# A nanobody on the strand and loops of a desulfoferrodoxin domain

The binder covers an exposed β-strand of its target, the neighbouring loops and the C-terminal tail, a surface that mixes isoleucines with charged side chains. The target is a desulfoferrodoxin ferrous iron-binding domain-containing protein from Actinomycetota, and the binder is a nanobody. All structures and binding outcomes here are computed, and none is measured.

Target: MEVQTATDPAKLTETEEKHIPIIEIEGTEVVVKIGKKAHPMEEDHFIEWIELYQNSHLLSRKNLRPGRKPETLFHLRGEEGSLYAIAFCNKHGAWQSEEIF

Starting nanobody: QVQLQESGGGLVQPGGSLRLSCAASGLTFSYYIMGWFRQAPGKEREFVAMIYLRGGRTDYADSVKGRFTISRDNGKNTVYLQMDSLKPEDTAVYYCAASNILSLALFRGGEYLSWGQGTQVTVSS

Computed backbone of the complex, before any changes:
């Protein structure tokens, strides 16, 4: 599965604004939202899952359902390490956030 | 809640150096992207530099790359901006900024940031 990223991280296209995961961290909790502008969550067009990686290892995958917000909560294992998220849109494929060290 | 206090601004001759500091409180510092913006009179606030949570990644505006260095000390809850080879065009109020939203695009765009009150840097003969 090819994973898409922002072409210019400083200036997102409209498609990127709807697909690039946004990671918000508070303590050991992380909310991942897809994306800067909320992605549609319709029966035929929605974000199917969000994955969070900590220290380059999959922490977990959260499956989403149509009609819910395109976001989910993760709990970190400790406070250290890099983070990135991947989201899968059933029409537009996989999209990855920047990796945050 | 989040409080950012800049220091280290001042008057300097072209070619000179200054080091800015920003002390942060009311946050878990190691979870925040830290950075600097600047605003010259009559201009919009512009991105200068940012540094990720553990200092493993930095990013700079093209206009300061190679001359400015951002760093952080998580033990002291402080971020620094070393400014070398200063030019009159660097004259501005410099603002410390912080975010727990881990996005380069949002940070560079100045969105959802906590801000300090600013420190004046003047580069003039």
């Amino acid at each position: 599965m090819e994973v898409q990223t922002a072409t210019d991280p400083a200036k997102l296209t409209e498609t990127e604004e709807k697909h690039i995961p946004i990671i918000e961290i508070e303590g050991t909790e992380v909310v991942v939202k897809i994306g800067k502008k909320a992605h549609p969550m319709e029966e035929d067009h929605f974000i199917e899952w969000i994955e969070l990686y900590q220290n380059s290892h999959l922490l977990s995958r959260k499956n989403l359902r149509p009609g819910r917000k395109p976001e989910t909560l993760f709990h970190l294992r400790g406070e250290e390490g890099s983070l990135y998220a991947i989201a899968f849109c059933n029409k537009h494929g996989a999209w990855q956030s920047e990796e945050i060290f | 809640q989040v409080q950012l206090q800049e220091s280290g601004g001042g008057l300097v001759q072209p070619g000179g150096s200054l080091r800015l500091s920003c002390a942060a409180s009311g946050l878990t510092f190691s979870y925040y992207i830290m950075g600097w913006f600047r605003q010259a009179p009559g201009k919009e606030r512009e991105f200068v530099a940012m540094i990720y949570l553990r200092g493993g990644r930095t990013d700079y505006a093209d206009s300061v790359k190679g001359r400015f260095t951002i760093s952080r000390d998580n033990g002291k809850n402080t971020v620094y901006l070393q400014m070398d080879s200063l030019k009159p065009e660097d004259t501005a109020v410099y603002y410390c900024a912080a975010s727990n939203i881990l996005s380069l695009a949002l940070f560079r765009g100045g969105e959802y940031l906590s801000w300090g009150q600013g420190t004046q840097v003047t580069v003039s003969s």

Numbering is sequential along each chain and follows no antibody scheme. The nanobody's CDR3 pairs backbone to backbone with target I23 and I25 and reaches P9 and K36. CDR2 lies against the tail, E98 to F101, while CDR1 sits near G27. Each mutant is built on the current lead, initially the starting design, and compared with it.

## CDR1 and CDR3 along the strand and N-terminal loop

Against the target, the Y31F mutant is predicted to perform on par with the current lead, which stays in place. Either ring at this CDR1 position packs against target I25, G27 and E79, so the hydroxyl appears to add little.

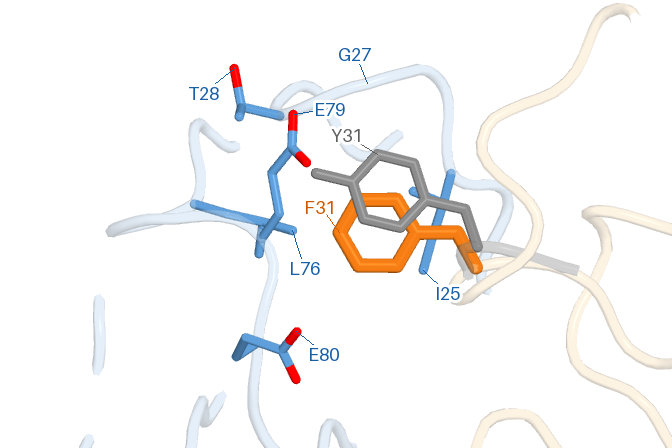
Y31F near target I25, G27 and E79, with the old side chain gray, the new one orange and target residues blue. Each close-up shows one of several predicted models, with close polar atoms joined by dashes; a bond that most other predictions lack is treated as absent in the text.

The predicted affinity conferred by I101D trails far behind that of the current lead. In CDR3, I101 rests against target E24, whereas the mutant has no reliable placement. Aspartate removes nonpolar surface and would put a negative charge beside a glutamate, a likely source of repulsion.

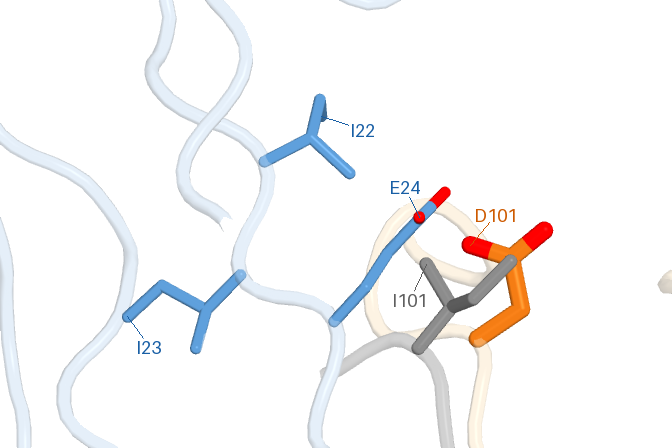
I101D beside target I22, I23 and E24.

After R108P, modelled binding is sharply reduced. The CDR3 arginine lies against target A10, and with proline the complex cannot be modelled with confidence. Proline restricts the backbone and may distort the loop, so the mutation is dropped.

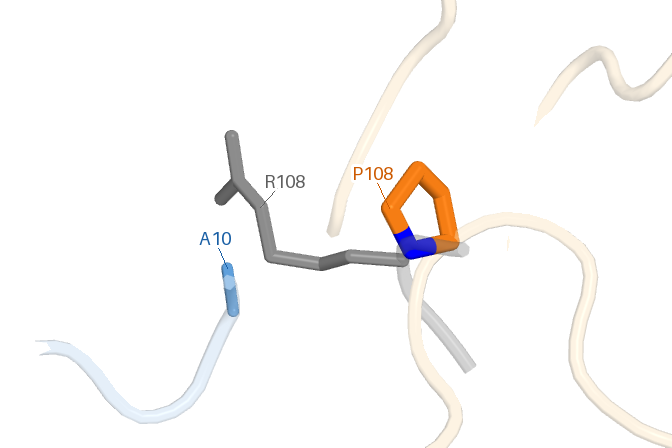
R108P near target A10.

## CDR2 at the tail and the CDR3 flank

I33L/Y52F pushes predicted binding upward, and this mutant becomes the current lead. Position 33 in CDR1 has no stable target contact with either residue. In CDR2, F52 still packs against target I100 but lacks the tyrosine's hydrogen bond to E98, and the backbone of binder L104 also lets go of E98. Those bonds appear dispensable, perhaps because an exposed glutamate is well served by water. The contacts do not explain the gain, and neither mutation can be credited alone.

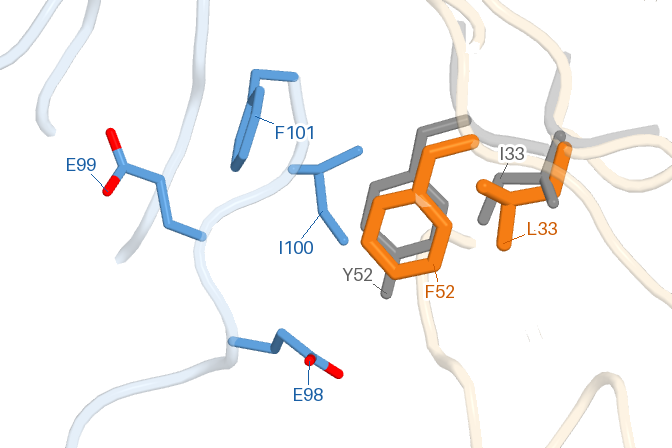
I33L/Y52F, with target E98, E99, I100 and F101.

S103Y/E111N is expected to weaken the complex greatly, and no dependable pose emerges. In the current lead, CDR3 residue S103 grazes target I22, and E111 forms a salt bridge with target K36. Tyrosine may crowd the loop, and neutral asparagine cannot supply the charge pair, but the two effects are not separable.

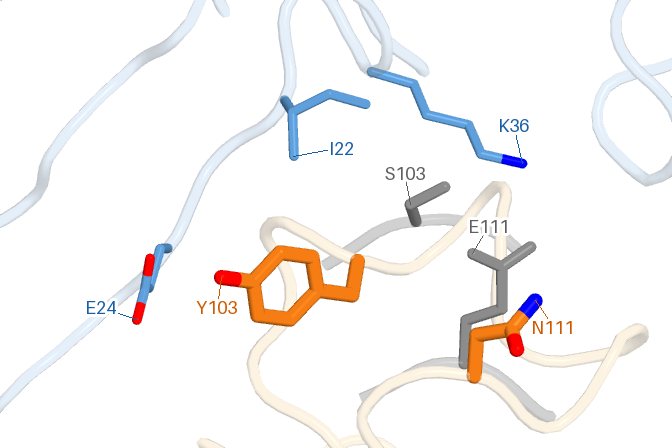
S103Y/E111N laid onto the earlier design's pose, near target I22, E24 and K36.

L53P amounts to an upgrade in predicted binding and is carried forward. This CDR2 position packs against target I100 before and after. The backbone hydrogen bond with target F101 passes from position 53 to binder R54, while binder N100 loses its hydrogen bond to target E26. Proline may hold CDR2 in a shape that suits the tail, lowering the cost of ordering the loop.

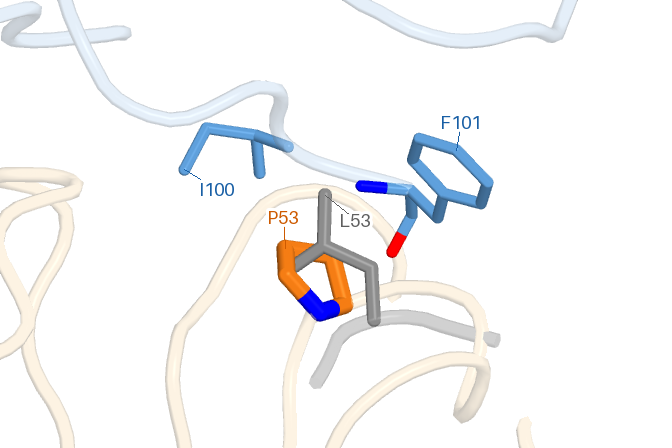
L53P beside target I100 and F101.

Against the target, G56V/I101L is predicted to perform worse than the current lead. In CDR2, valine packs against target F101, which glycine only brushes. In CDR3, leucine keeps target E24 and adds I22. However, binder R54 loses its backbone hydrogen bond with F101. Glycine may permit a turn that valine strains, though either mutation could be responsible. Added contact alone does not ensure a better prediction.

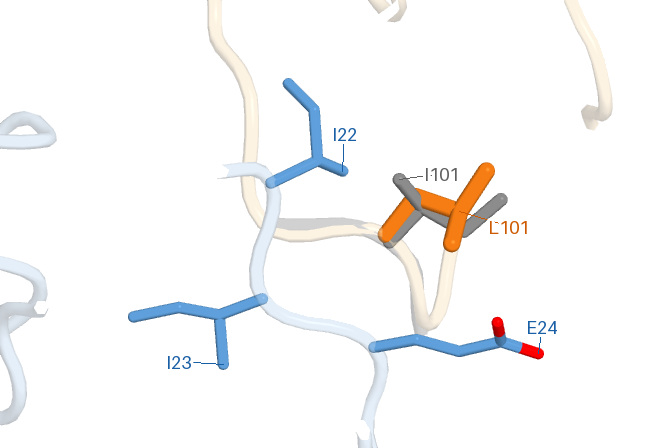
I101L beside target I22, I23 and E24.

The computed affinity conferred by R57P falls below that of the current lead. At this stage the CDR2 arginine only skims target E98 and F101, and proline makes no lasting contact. So light a contact explains little, but losing a positive charge near the acidic tail or constraining the backbone could matter.

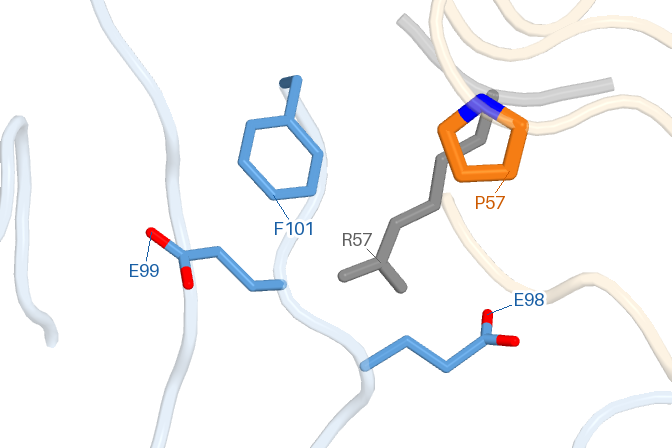
R57P near target E98, E99 and F101.

After F52W/E111Q, predicted binding is greatly reduced. Tryptophan keeps target I100 and reaches E98, while glutamine trades the K36 salt bridge for a glancing touch. Binder R54 also comes away from target E80, and binder L106 from I22. The larger ring may shift the nanobody, the missing charge may loosen CDR3, or both.

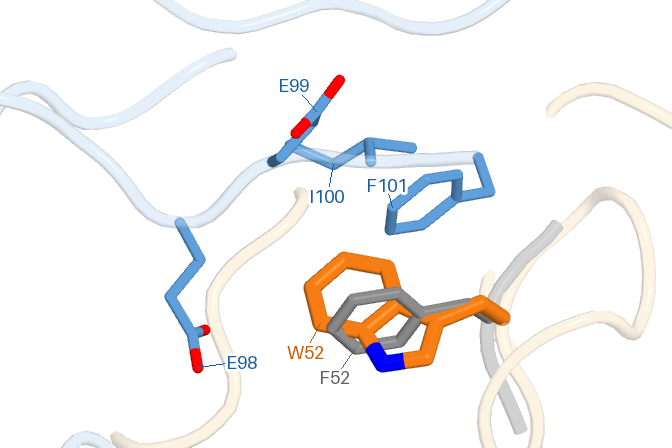
F52W beside target E98, E99, I100 and F101.

## CDR3 on the nonpolar surface

L106P pushes predicted binding steeply downward. The leucine packs against target I22 and K36, and the mutant yields no trustworthy pose. Proline offers much less reach and removes a backbone NH, so both the packing and the loop's shape probably suffer.

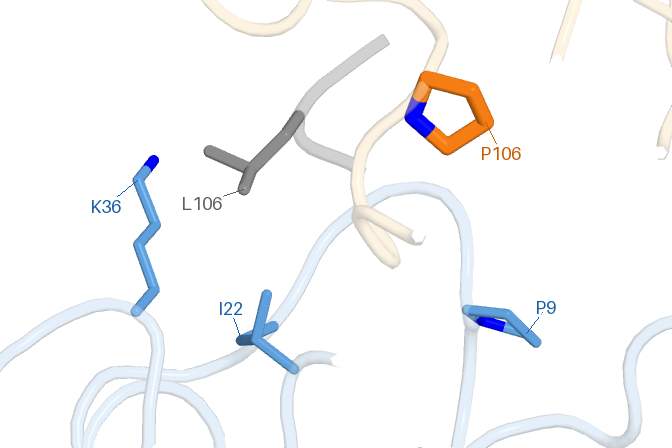
L106P laid onto the earlier design's pose, near target P9, I22 and K36.

L102V is expected to weaken the complex substantially. L102 packs against target I23, I25 and I100, linking strand and tail. Valine keeps the backbone hydrogen bond with I23 and the packing on I23 and I100, but misses I25. Although binder Y31 gains target L83, binder F52, R54 and L106 lose I100, E80 and I22, respectively. Such scattered losses suggest that the leucine's fit seats the whole nanobody.

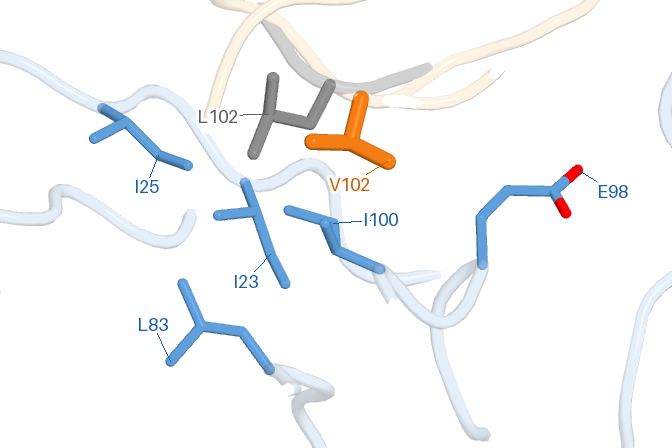
L102V among target I23, I25, L83, E98 and I100.

P53M/L102F is a major downgrade in predicted binding. Methionine packs against target I100 as proline does. Phenylalanine, like valine, retains the I23 backbone bond and the packing on I23 and I100 but loses I25. Binder N100 also stops packing on I25, L106 leaves I22, and the salt bridge from E111 to K36 breaks. The site seems to need leucine's shape more than bulk, though removing the proline may contribute.

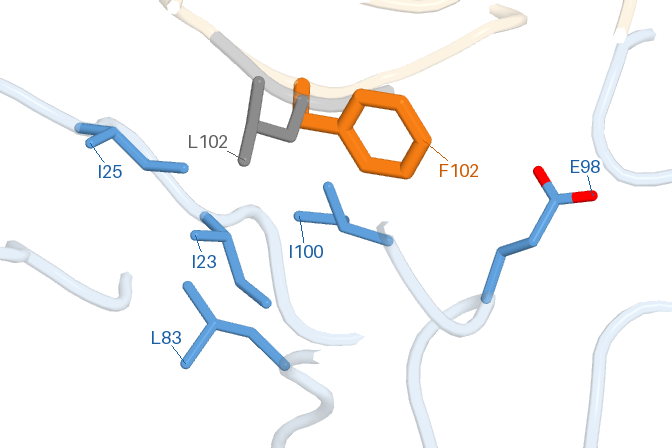
L102F among target I23, I25, L83, E98 and I100.

## CDR3 between A10 and K36

Against the target, R108V/E111Y is predicted to perform worse than the current lead. Here arginine and valine alike only graze target A10, while tyrosine replaces the K36 salt bridge with a faint contact. The lost charge pair is the clearest change, but the two mutations share the result.

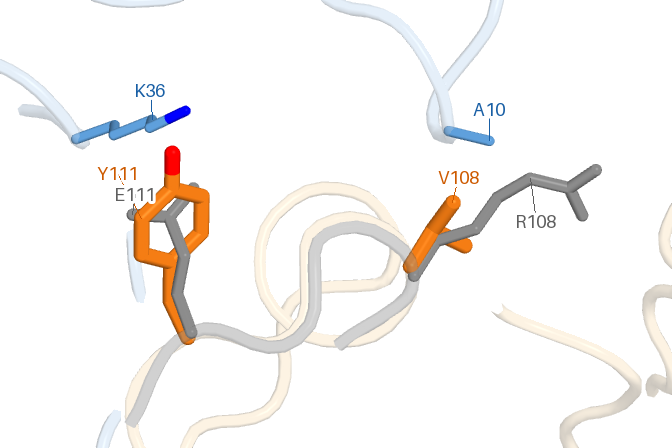
R108V/E111Y near target A10 and K36.

The predicted affinity conferred by L106Y exceeds that of the current lead, and the mutation is kept. Tyrosine preserves the packing on target I22 and K36 and extends it to L12, while binder I101 gains I22. The broad ring probably covers more of the patch formed by these nonpolar side chains and the lysine's hydrocarbon stem.

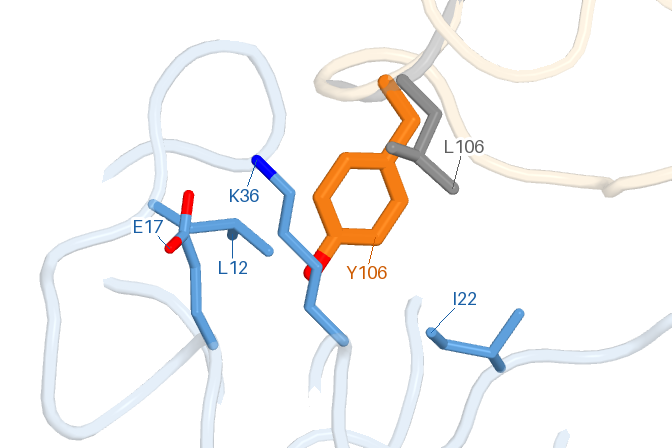
L106Y among target L12, E17, I22 and K36.

After R108K, modelled binding is reduced. Both residues are positive and both pack against target A10, so the contacts do not account for the difference. Arginine's flat guanidinium group may support the loop in a way that lysine, valine and proline cannot.

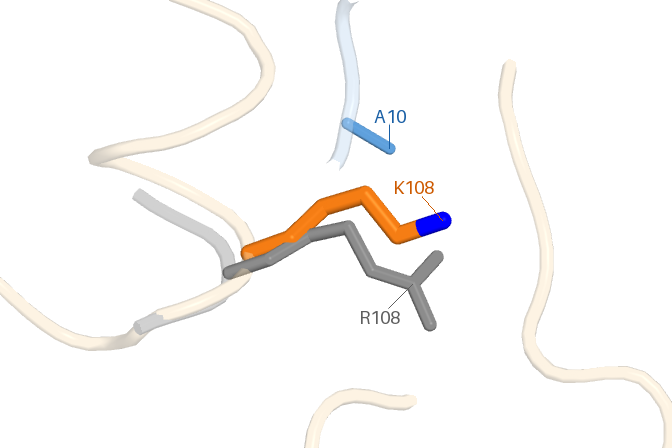
R108K near target A10.

S103D pushes predicted binding far downward. Serine lightly touches target E98 in the current lead, whereas aspartate packs against I22. Binder Y31 gains a hydrogen bond to the backbone of target E79 but loses G27, I101 loses I22, and Y106 loses L12. A carboxylate between a glutamate and a nonpolar patch probably disturbs the fit. Together with the tyrosine mutant, this suggests that the position suits a small, neutral residue.

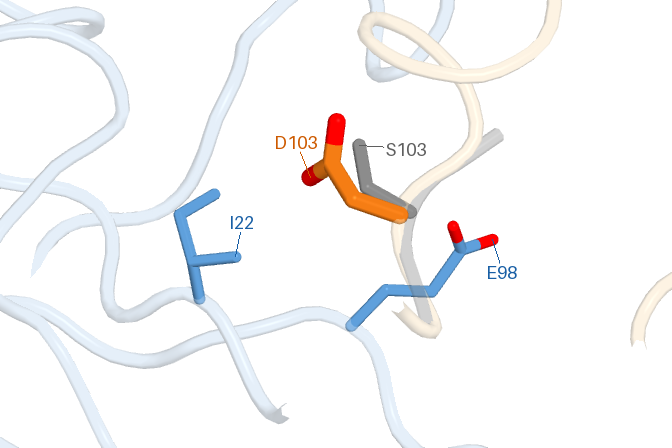
S103D near target I22 and E98.

## The interface as a whole

The best design overall carries I33L/Y52F/L53P/L106Y. It is predicted to bind far better than the starting nanobody, with a confidently modelled interface.

Final nanobody: QVQLQESGGGLVQPGGSLRLSCAASGLTFSYYLMGWFRQAPGKEREFVAMIFPRGGRTDYADSVKGRFTISRDNGKNTVYLQMDSLKPEDTAVYYCAASNILSLAYFRGGEYLSWGQGTQVTVSS

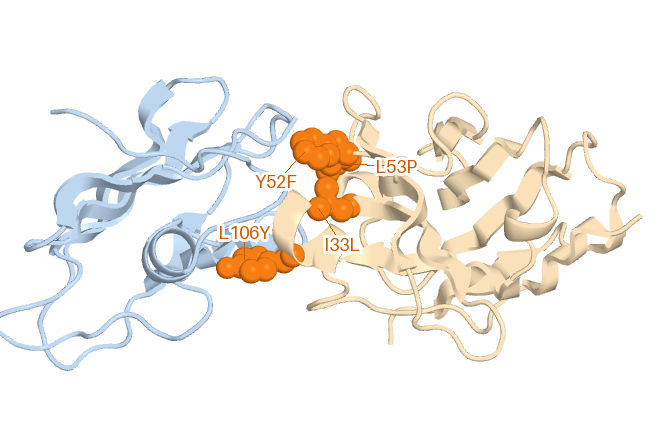
The final complex, with the target pale blue, the binder pale orange and the side chains that differ from the start as orange spheres.

The predictions favor a CDR3 that pairs its backbone with the target, through binder N100 to I25, L102 to I23 and A105 to P9. On the binder, they favor leucine at 102 to join strand and tail, isoleucine at 101, small neutral serine at 103, and tyrosine at 106 across target L12, I22 and K36. Arginine is preferred at 108. Glutamate at 111 also appears useful opposite K36, although it is never changed alone.

At the tail, the predictions favor F52 and P53 against target I100, with G56 and R57 retained. Position 31 accepts either tyrosine or phenylalanine. They disfavor aspartate at 101 or 103, proline at 57, 106 or 108, and a smaller or bulkier residue at 102.